Biochemist: How does a nanobody grip a site where exposed methionines, leucines and aromatic rings lie beside acidic side chains and open backbone? That is the problem posed by this Roadblock/LC7 domain-containing protein from Trinickia violacea.

The target is: MANVDNQSEPLLTLAEYLELSLDEGGLVILARTSEQSFTVYIGDMMDSLGDMRTRGNIAAATALAILEQTSPGWNQIVVGGQTYRFMRTYAQLEEIPATVFTPI

The starting nanobody is: EVQLVESGGGLVQPGGSLRLSCAASGVNFRVVLAGWFRQAPGKGREFVATHRVAFGRARTNYADSVKGRFTISRDNAGNSVYLQMNSLRAEDTAVYYCLFVVVDRDSGSGIYRYWGQGTQVTVSS

Predicted starting complex, target first:
């Protein structure tokens, strides 16, 4: 039985960054930095925007699909048999809107 | 609301040990992360160690300067965090603050950060 790659690929991408944030002791920040891409940062739990580190860029279509498939506030998704619980919140990087995903 | 009570600081000689404790009290909260930060005179607040349980897994993270010497732990209920500090050095002298990052179930959706008042650790020969 084949998986539905389009629906699972955006959430797989998010899950990979959630895993990275757990390993680094932080949280995931997603911000549109061009027409074609969002930048992914890892922020820290003390001040998510104060000492964030660039960890990747993803296609805008993938990032928008992540936002479409998650909700503001509490989220729970299952990816590869692993349950991921997180809080999705809004932040602003100076003048750029950002979405924050905090593993919980 | 959440209240934090820190203890365990004091004066110790180089090479000595101390154990810091921080207890969180309150209702209707769940701890996402507990940790320790420190601030030496004239410096900014510096990360020391964190303990997080997410996705059914526990993770600890340490500043490079304390790896192998400090150990963070939490009790089973998760409302207390500890920092075992071994092989203490003069550069460990600082006010140590605990941090709890919590989710308040009664407010619906929010992540809140609470800091302790600090406990002084002084390492002096």
């Amino acid at each position: 039985m084949a998986n539905v790659d389009n629906q699972s690929e955006p959430l797989l991408t998010l899950a990979e960054y959630l895993e990275l944030s757990l390993d680094e002791g932080g949280l995931v920040i997603l911000a549109r930095t061009s027409e074609q891409s969002f930048t992914v940062y890892i922020g820290d739990m003390m001040d998510s925007l104060g000492d964030m580190r660039t960890r990747g860029n993803i296609a805008a279509a993938t990032a928008l699909a992540i936002l479409e498939q998650t909700s503001p506030g509490w989220n729970q998704i299952v990816v590869g048999g692993q349950t991921y619980r997180f809080m999705r919140t809004y932040a602003q990087l100076e003048e750029i809107p950002a979405t924050v995903f905090t593993p919980i | 609301e959440v209240q934090l009570v820190e203890s365990g600081g004091g004066l110790v000689q180089p090479g000595g040990s101390l154990r810091l404790s921080c207890a969180a009290s309150g209702v209707n909260f769940r701890v996402v992360l507990a940790g320790w930060f420190r601030q030496a005179p004239g410096k900014g607040r510096e990360f020391v160690a964190t303990h997080r349980v997410a996705f059914g897994r526990a993770r600890t993270n340490y500043a490079d300067s304390v790896k192998g010497r400090f150990t963070i732990s939490r009790d089973n209920a998760g409302n207390s965090v500890y920092l075992q500090m071994n092989s203490l050095r003069a550069e460990d002298t600082a006010v140590y603050y605990c941090l709890f990052v919590v989710v308040d179930r009664d407010s619906g959706s929010g992540i809140y950060r609470y800091w302790g008042q600090g406990t002084q650790v002084t390492v002096s020969s």

Numbering runs sequentially along each chain, with no antibody scheme.

Structural biologist: Every structure and outcome here is computed, so these are forecasts of binding rather than measurements. Each step makes replacements in the binder and is compared with the parent, the best design so far.

Biochemist: Take R30N, R59Y and L99F. R30 grazes target I104, R59 rests on target L22 and forms a salt bridge with D23, and L99 has no regular partner.

Structural biologist: The set ranks worse, and the model cannot place it reliably. Tyrosine cannot form that salt bridge, which may matter, but no replacement is tested alone.

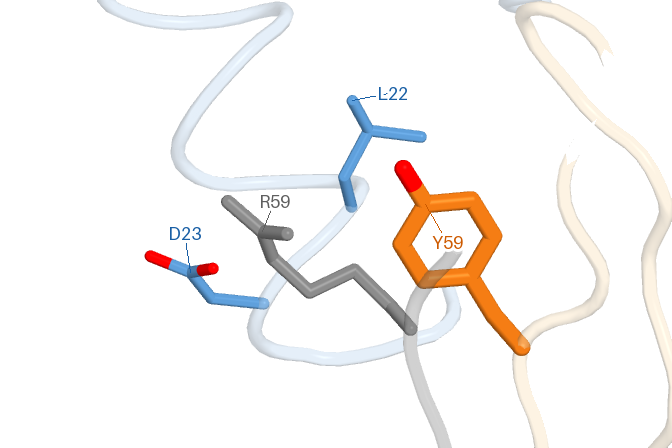
R59Y beside target L22 and D23, with the old side chain gray, the new one orange and target residues blue. Throughout, dashed lines are the polar contacts of just the one model drawn; the text follows the consensus of the predictions, so the two can differ.

Biochemist: What about I111P, in CDR3? The isoleucine lies against target M87 and T102.

Structural biologist: It is disfavored by the calculation, with no dependable pose. Proline restricts the backbone, which may not suit the loop in this parent.

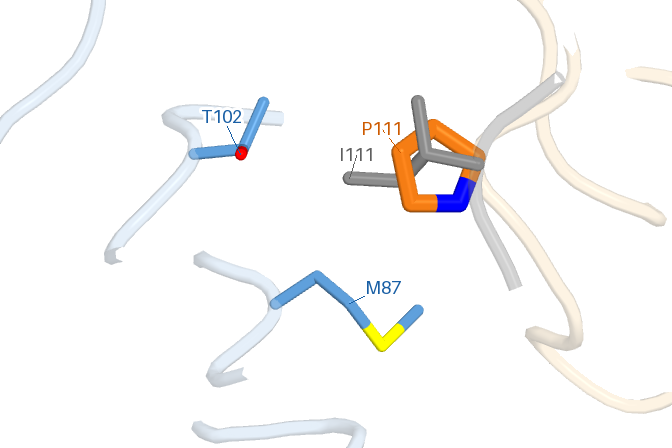
I111P with target M87 and T102.

Biochemist: And F55M with S109V? F55 in CDR2 sits among target L18, L22, Y84 and P103, its backbone hydrogen-bonded to Q82. S109 touches target M87.

Structural biologist: A predicted loss, again with an uncertain pose. A flexible methionine may fill that hydrophobic patch less well than a ring, though the valine could also contribute.

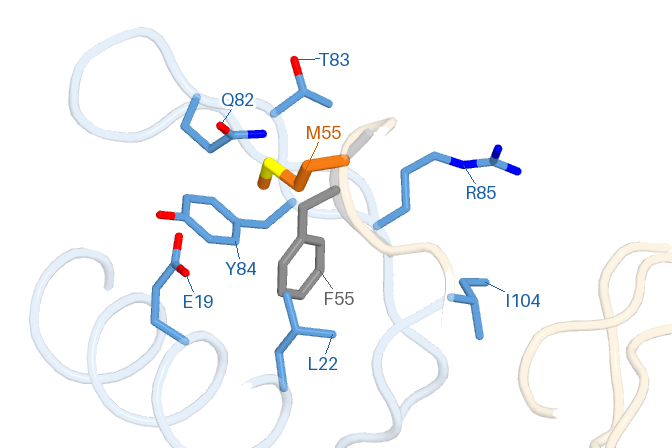
F55M with target L22, Q82, Y84 and their neighbors.

Biochemist: Next come R52L, G108F and I111P. R52 contacts target L22 and P103 and hydrogen-bonds to the G26 backbone. G108 brushes target W74, and I111 meets M87 and T102.

Structural biologist: This comes out ahead in the prediction and becomes the parent. The pose shifts: P111 lies against target L27 and T102, while L52 only skims L22 and F108 skims T89 and Y90. Binder R30 gains target W74, V32 gains M45, and L33 gains M46 as W115 loses it. Since proline alone was disfavored, its value seems to depend on the accompanying replacements.

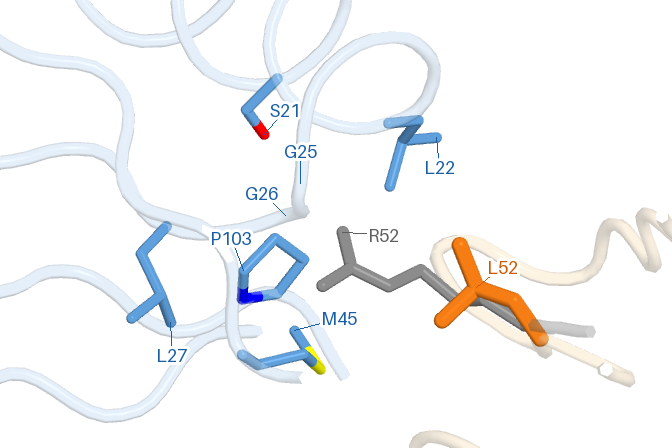
R52L with target L22, G25, G26, P103 and nearby residues.

Biochemist: How does V32I fare? That CDR1 valine touches target M45.

Structural biologist: It is less likely to bind, by the model. Isoleucine keeps M45, and contacts appear elsewhere, including a salt bridge from binder R59 to target E19, but binder V103 loses target T102. Crowding is possible, though the contacts do not settle it.

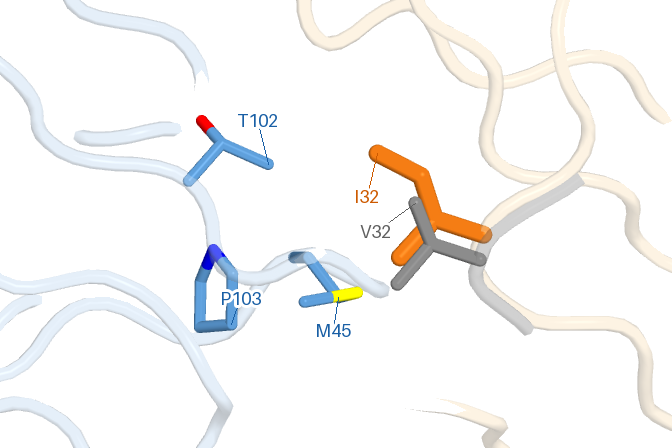
V32I with target M45, T102 and P103.

Biochemist: And R113K? The CDR3 arginine leans on target M46 and D47 and hydrogen-bonds to the D47 backbone.

Structural biologist: The prediction is essentially unchanged, so the parent stays. Lysine contacts M46 and bonds to its backbone instead, suggesting that arginine's particular head group is dispensable.

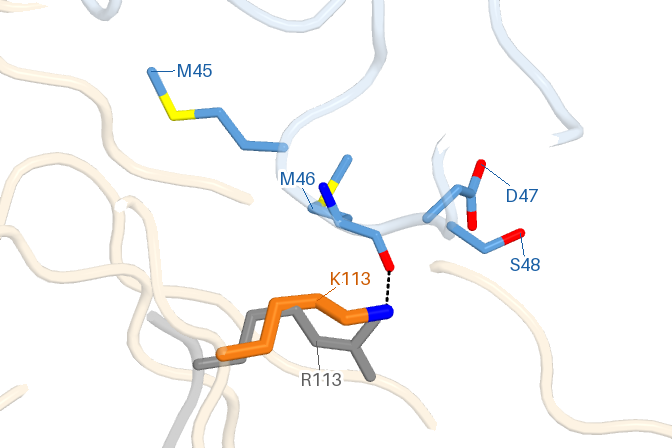
R113K with target M45, M46, D47 and S48.

Biochemist: Consider L99I with P111D. L99 now meets target M46, and P111 meets L27 and T102.

Structural biologist: The pair ranks worse. I99 retains M46, but D111 finds no lasting partner, and binder V32 and L33 lose target M45. A carboxylate is plausibly a poor match for the surface around L27, although the effects cannot be separated.

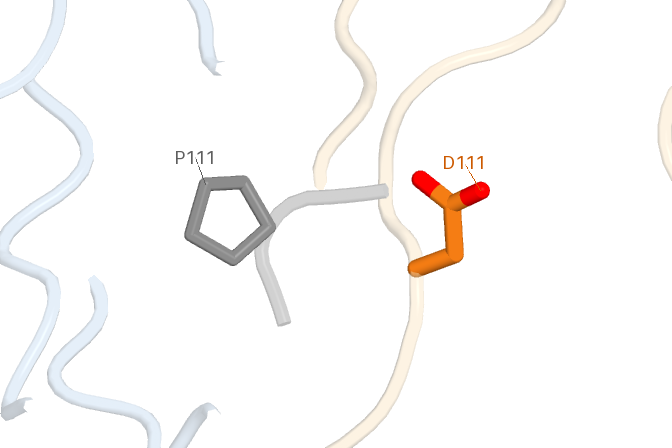
P111D, with no target residue close enough to be drawn.

Biochemist: What of R113N, replacing the arginine that contacts target M46 and D47?

Structural biologist: That is a predicted gain, and it is carried forward. Asparagine hydrogen-bonds to the M46 backbone. Binder L52 now rests on target L22 and G25, and R57 on L22, while R30 loses W74 and L33 and T50 lose M46. Lysine reached the same backbone without a gain, so the advantage may lie in making that bond with a short, neutral side chain.

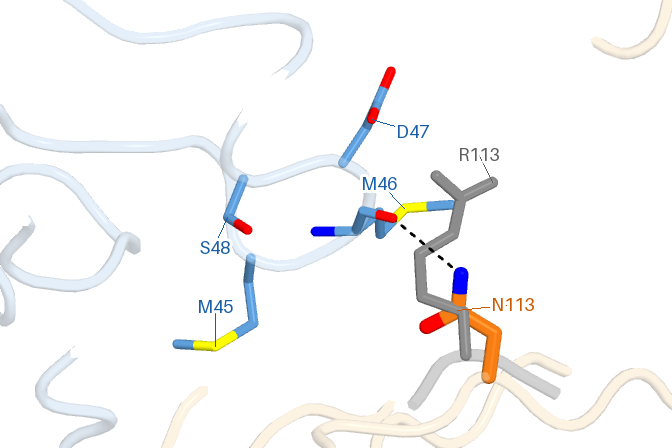
R113N with target M45, M46, D47 and S48.

Biochemist: Now P111V, where the proline sits against target L27?

Structural biologist: It falls far behind in the prediction, with no trustworthy pose. Valine is nonpolar and similar in size, so I infer that this parent depends on proline's backbone geometry.

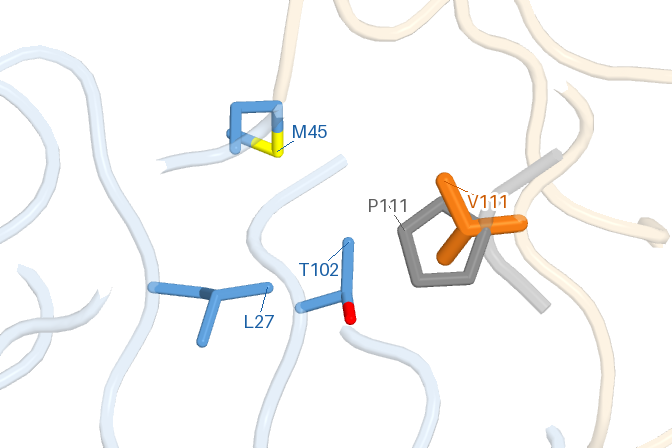
P111V with target L27, M45 and T102.

Biochemist: Then F55M, V101I and R105L. F55 occupies its hydrophobic patch, with backbone bonds to target Q82 and I104. V101 touches target M45, and R105 touches W74.

Structural biologist: The calculation strongly disfavors them. M55 keeps L22, Y84 and the I104 bond and adds R85, but loses L18, P103 and the Q82 bond. I101 holds M45, while L105 only brushes M87. Poorer filling of the patch may contribute, alongside the other replacements.

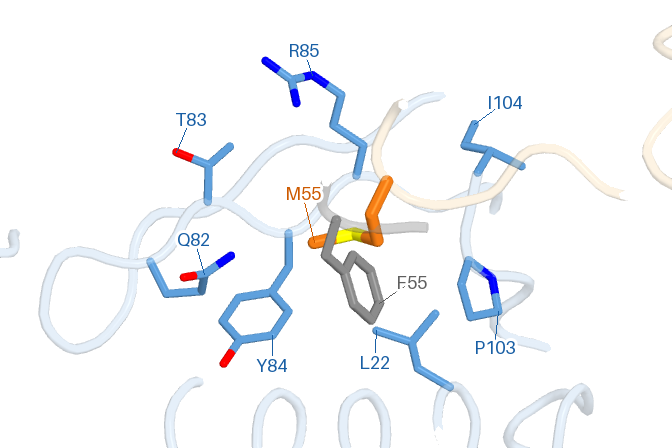
F55M with target L22, Y84, R85, P103 and their neighbors.

Biochemist: How about R30K and D104R? R30 contacts target I104, and the binder's D104 grazes target M87.

Structural biologist: A large predicted loss, and the pose is unresolved. Reversing a charge near target R85 could be repulsive, but that remains conjecture.

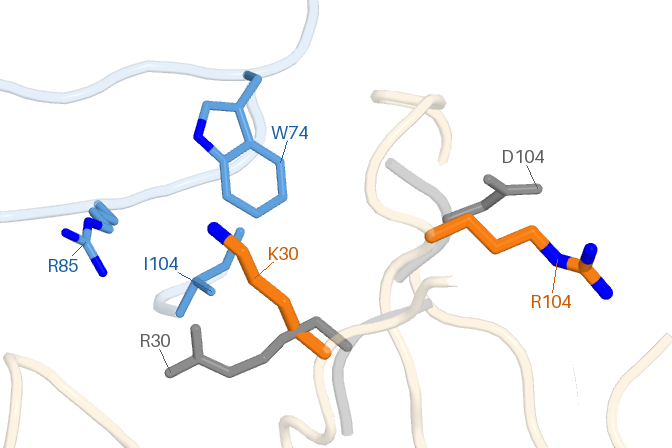
R30K and D104R with target W74, R85 and I104.

Biochemist: Take R59F, R105G and F108I. R59 meets target L22 and pairs with D23, R105 rests on W74, and F108 now lies against P72 and G73.

Structural biologist: These rank far worse. The nanobody docks differently, with F59 on target A91 and Q92, I108 skimming D23 through G25, and G105 without a consistent contact. Removing a salt bridge and the contacts around W74 together may leave too little to hold the earlier pose.

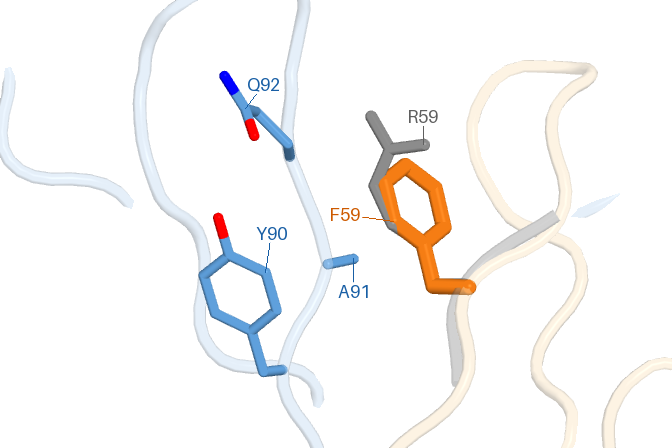
R59F with target Y90, A91 and Q92.

Biochemist: And V32Y, S107K and G110I? V32 touches target M45, while S107 and G110 only brush M87 and T89, respectively.

Structural biologist: Much less likely to bind, by the model, which offers no convincing placement. All add bulk, and losing glycine could strain CDR3. Crowding at 32 would agree with the isoleucine result, without proving it.

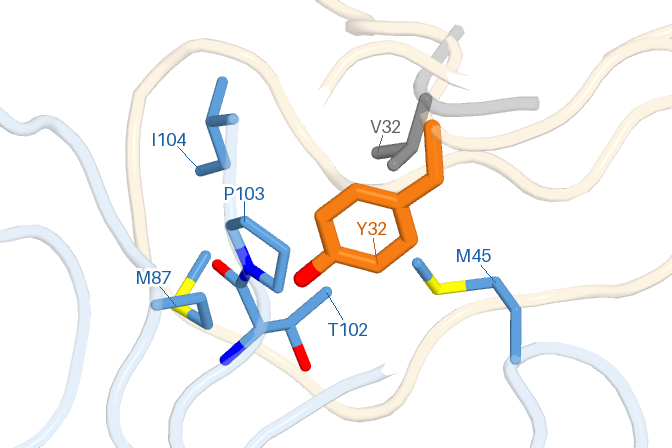
V32Y with target M45, M87, T102, P103 and I104.

Biochemist: What does F55Y do? It adds a hydroxyl to the ring amid target L18, L22, Y84 and P103.

Structural biologist: It comes out behind in the prediction. Tyrosine keeps those partners and the backbone bond to target I104, but the Q82 bond disappears and binder V103 loses I104. The hydroxyl may be awkward to accommodate in so nonpolar a spot.

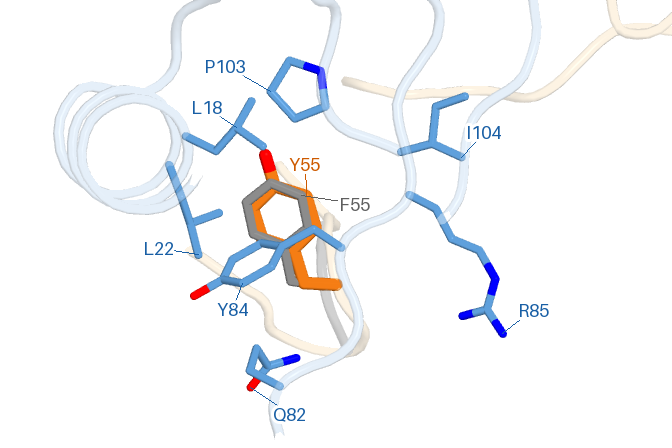
F55Y with target L18, L22, Y84, P103 and nearby residues.

Biochemist: Consider L52Q, F55I and L99V. L52 contacts target L22 and G25, F55 fills its patch, and L99 meets target M46.

Structural biologist: The predicted loss is large, and the pose changes. Q52 hydrogen-bonds to target T89, I55 moves to M45 and bonds to its backbone, and V99 has no stable partner. Weakening several hydrophobic contacts at once probably unseats the binder.

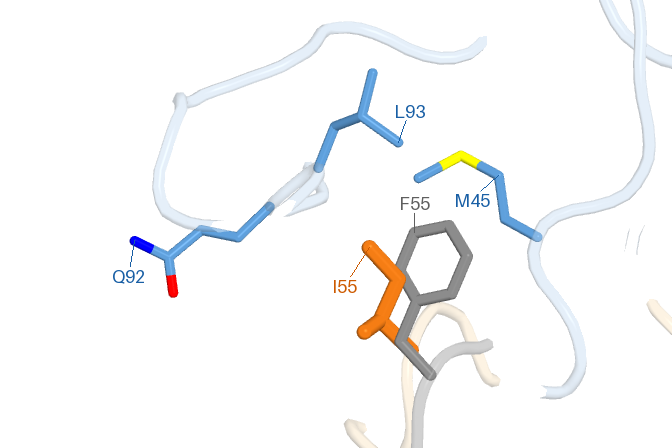
F55I with target M45, Q92 and L93.

Biochemist: What about F108G with N113R? F108 lies on target P72 and G73, and N113 bonds to the M46 backbone.

Structural biologist: They are heavily disfavored by the calculation, with no reliable pose. An earlier parent differed from this variant only in having F108, and it did dock, so the ring appears to help hold this arrangement.

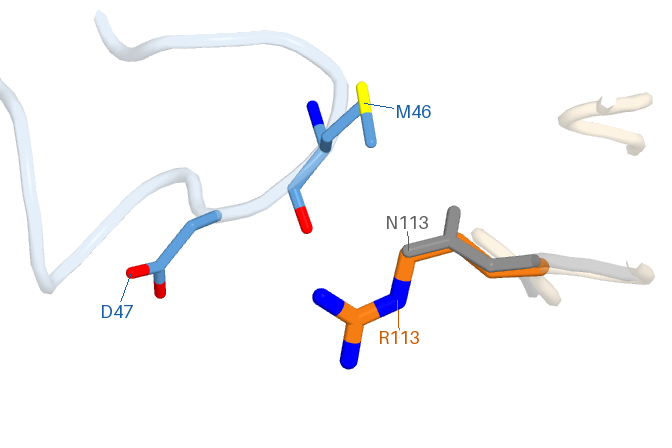
N113R with target M46 and D47.

Biochemist: And R30I with F108W? R30 rests on target I104, and F108 on P72 and G73.

Structural biologist: The pair is favored by the calculation and becomes the parent. I30 keeps I104, and W108 lies against G73 and W74. Binder R105 loses target W74, V103 loses I104, and L52 loses L22. Isoleucine plausibly suits its nonpolar partner, and tryptophan offers a broader face to W74, but neither can take the credit alone.

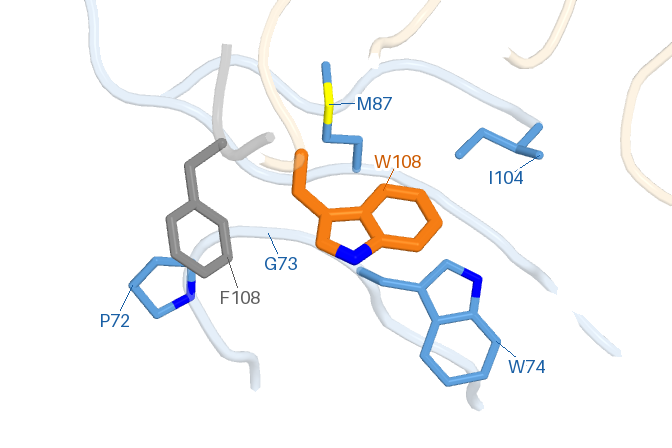
F108W with target P72, G73, W74, M87 and I104.

Biochemist: Which design comes out best overall?

Structural biologist: That one, carrying R30I, R52L, G108W, I111P and R113N relative to the start. It ranks far better than the starting nanobody, and its predicted interface is confident.

Its sequence is: EVQLVESGGGLVQPGGSLRLSCAASGVNFIVVLAGWFRQAPGKGREFVATHLVAFGRARTNYADSVKGRFTISRDNAGNSVYLQMNSLRAEDTAVYYCLFVVVDRDSWSGPYNYWGQGTQVTVSS

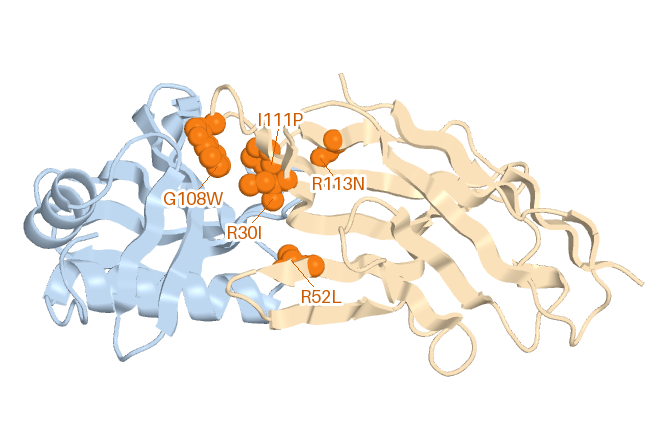
The final complex, with the target pale blue, the binder pale orange and side chains that differ from the start as orange spheres.

Biochemist: So what does this target want from a binder?

Structural biologist: The predictions favor broad nonpolar coverage with a few polar contacts. Phenylalanine at binder 55 fills the patch of target L18, L22, Y84 and P103, with a backbone bond to I104. Nearby, binder R57 pairs with target E19, R59 bonds to the D23 backbone, and L52 rests on G25. Target M45 is covered by binder V32, L33 and V101, and M46 by F37, L99 and W115. Binder I30 and A54 meet target I104.

In CDR3, the model prefers a large aromatic at 108 beside target G73 and W74, and a short, neutral hydrogen-bonding residue at 113 for the M46 backbone. It favors proline at 111 against target L27, but only in the company of the replacements at 52 and 108.

The predictions argue against enlarging 32, adding a hydroxyl at 55, or giving up that proline once the loop is arranged around it. Nonaromatic residues at 55 and aromatics at 59 also look unfavorable, although those appear only alongside other replacements.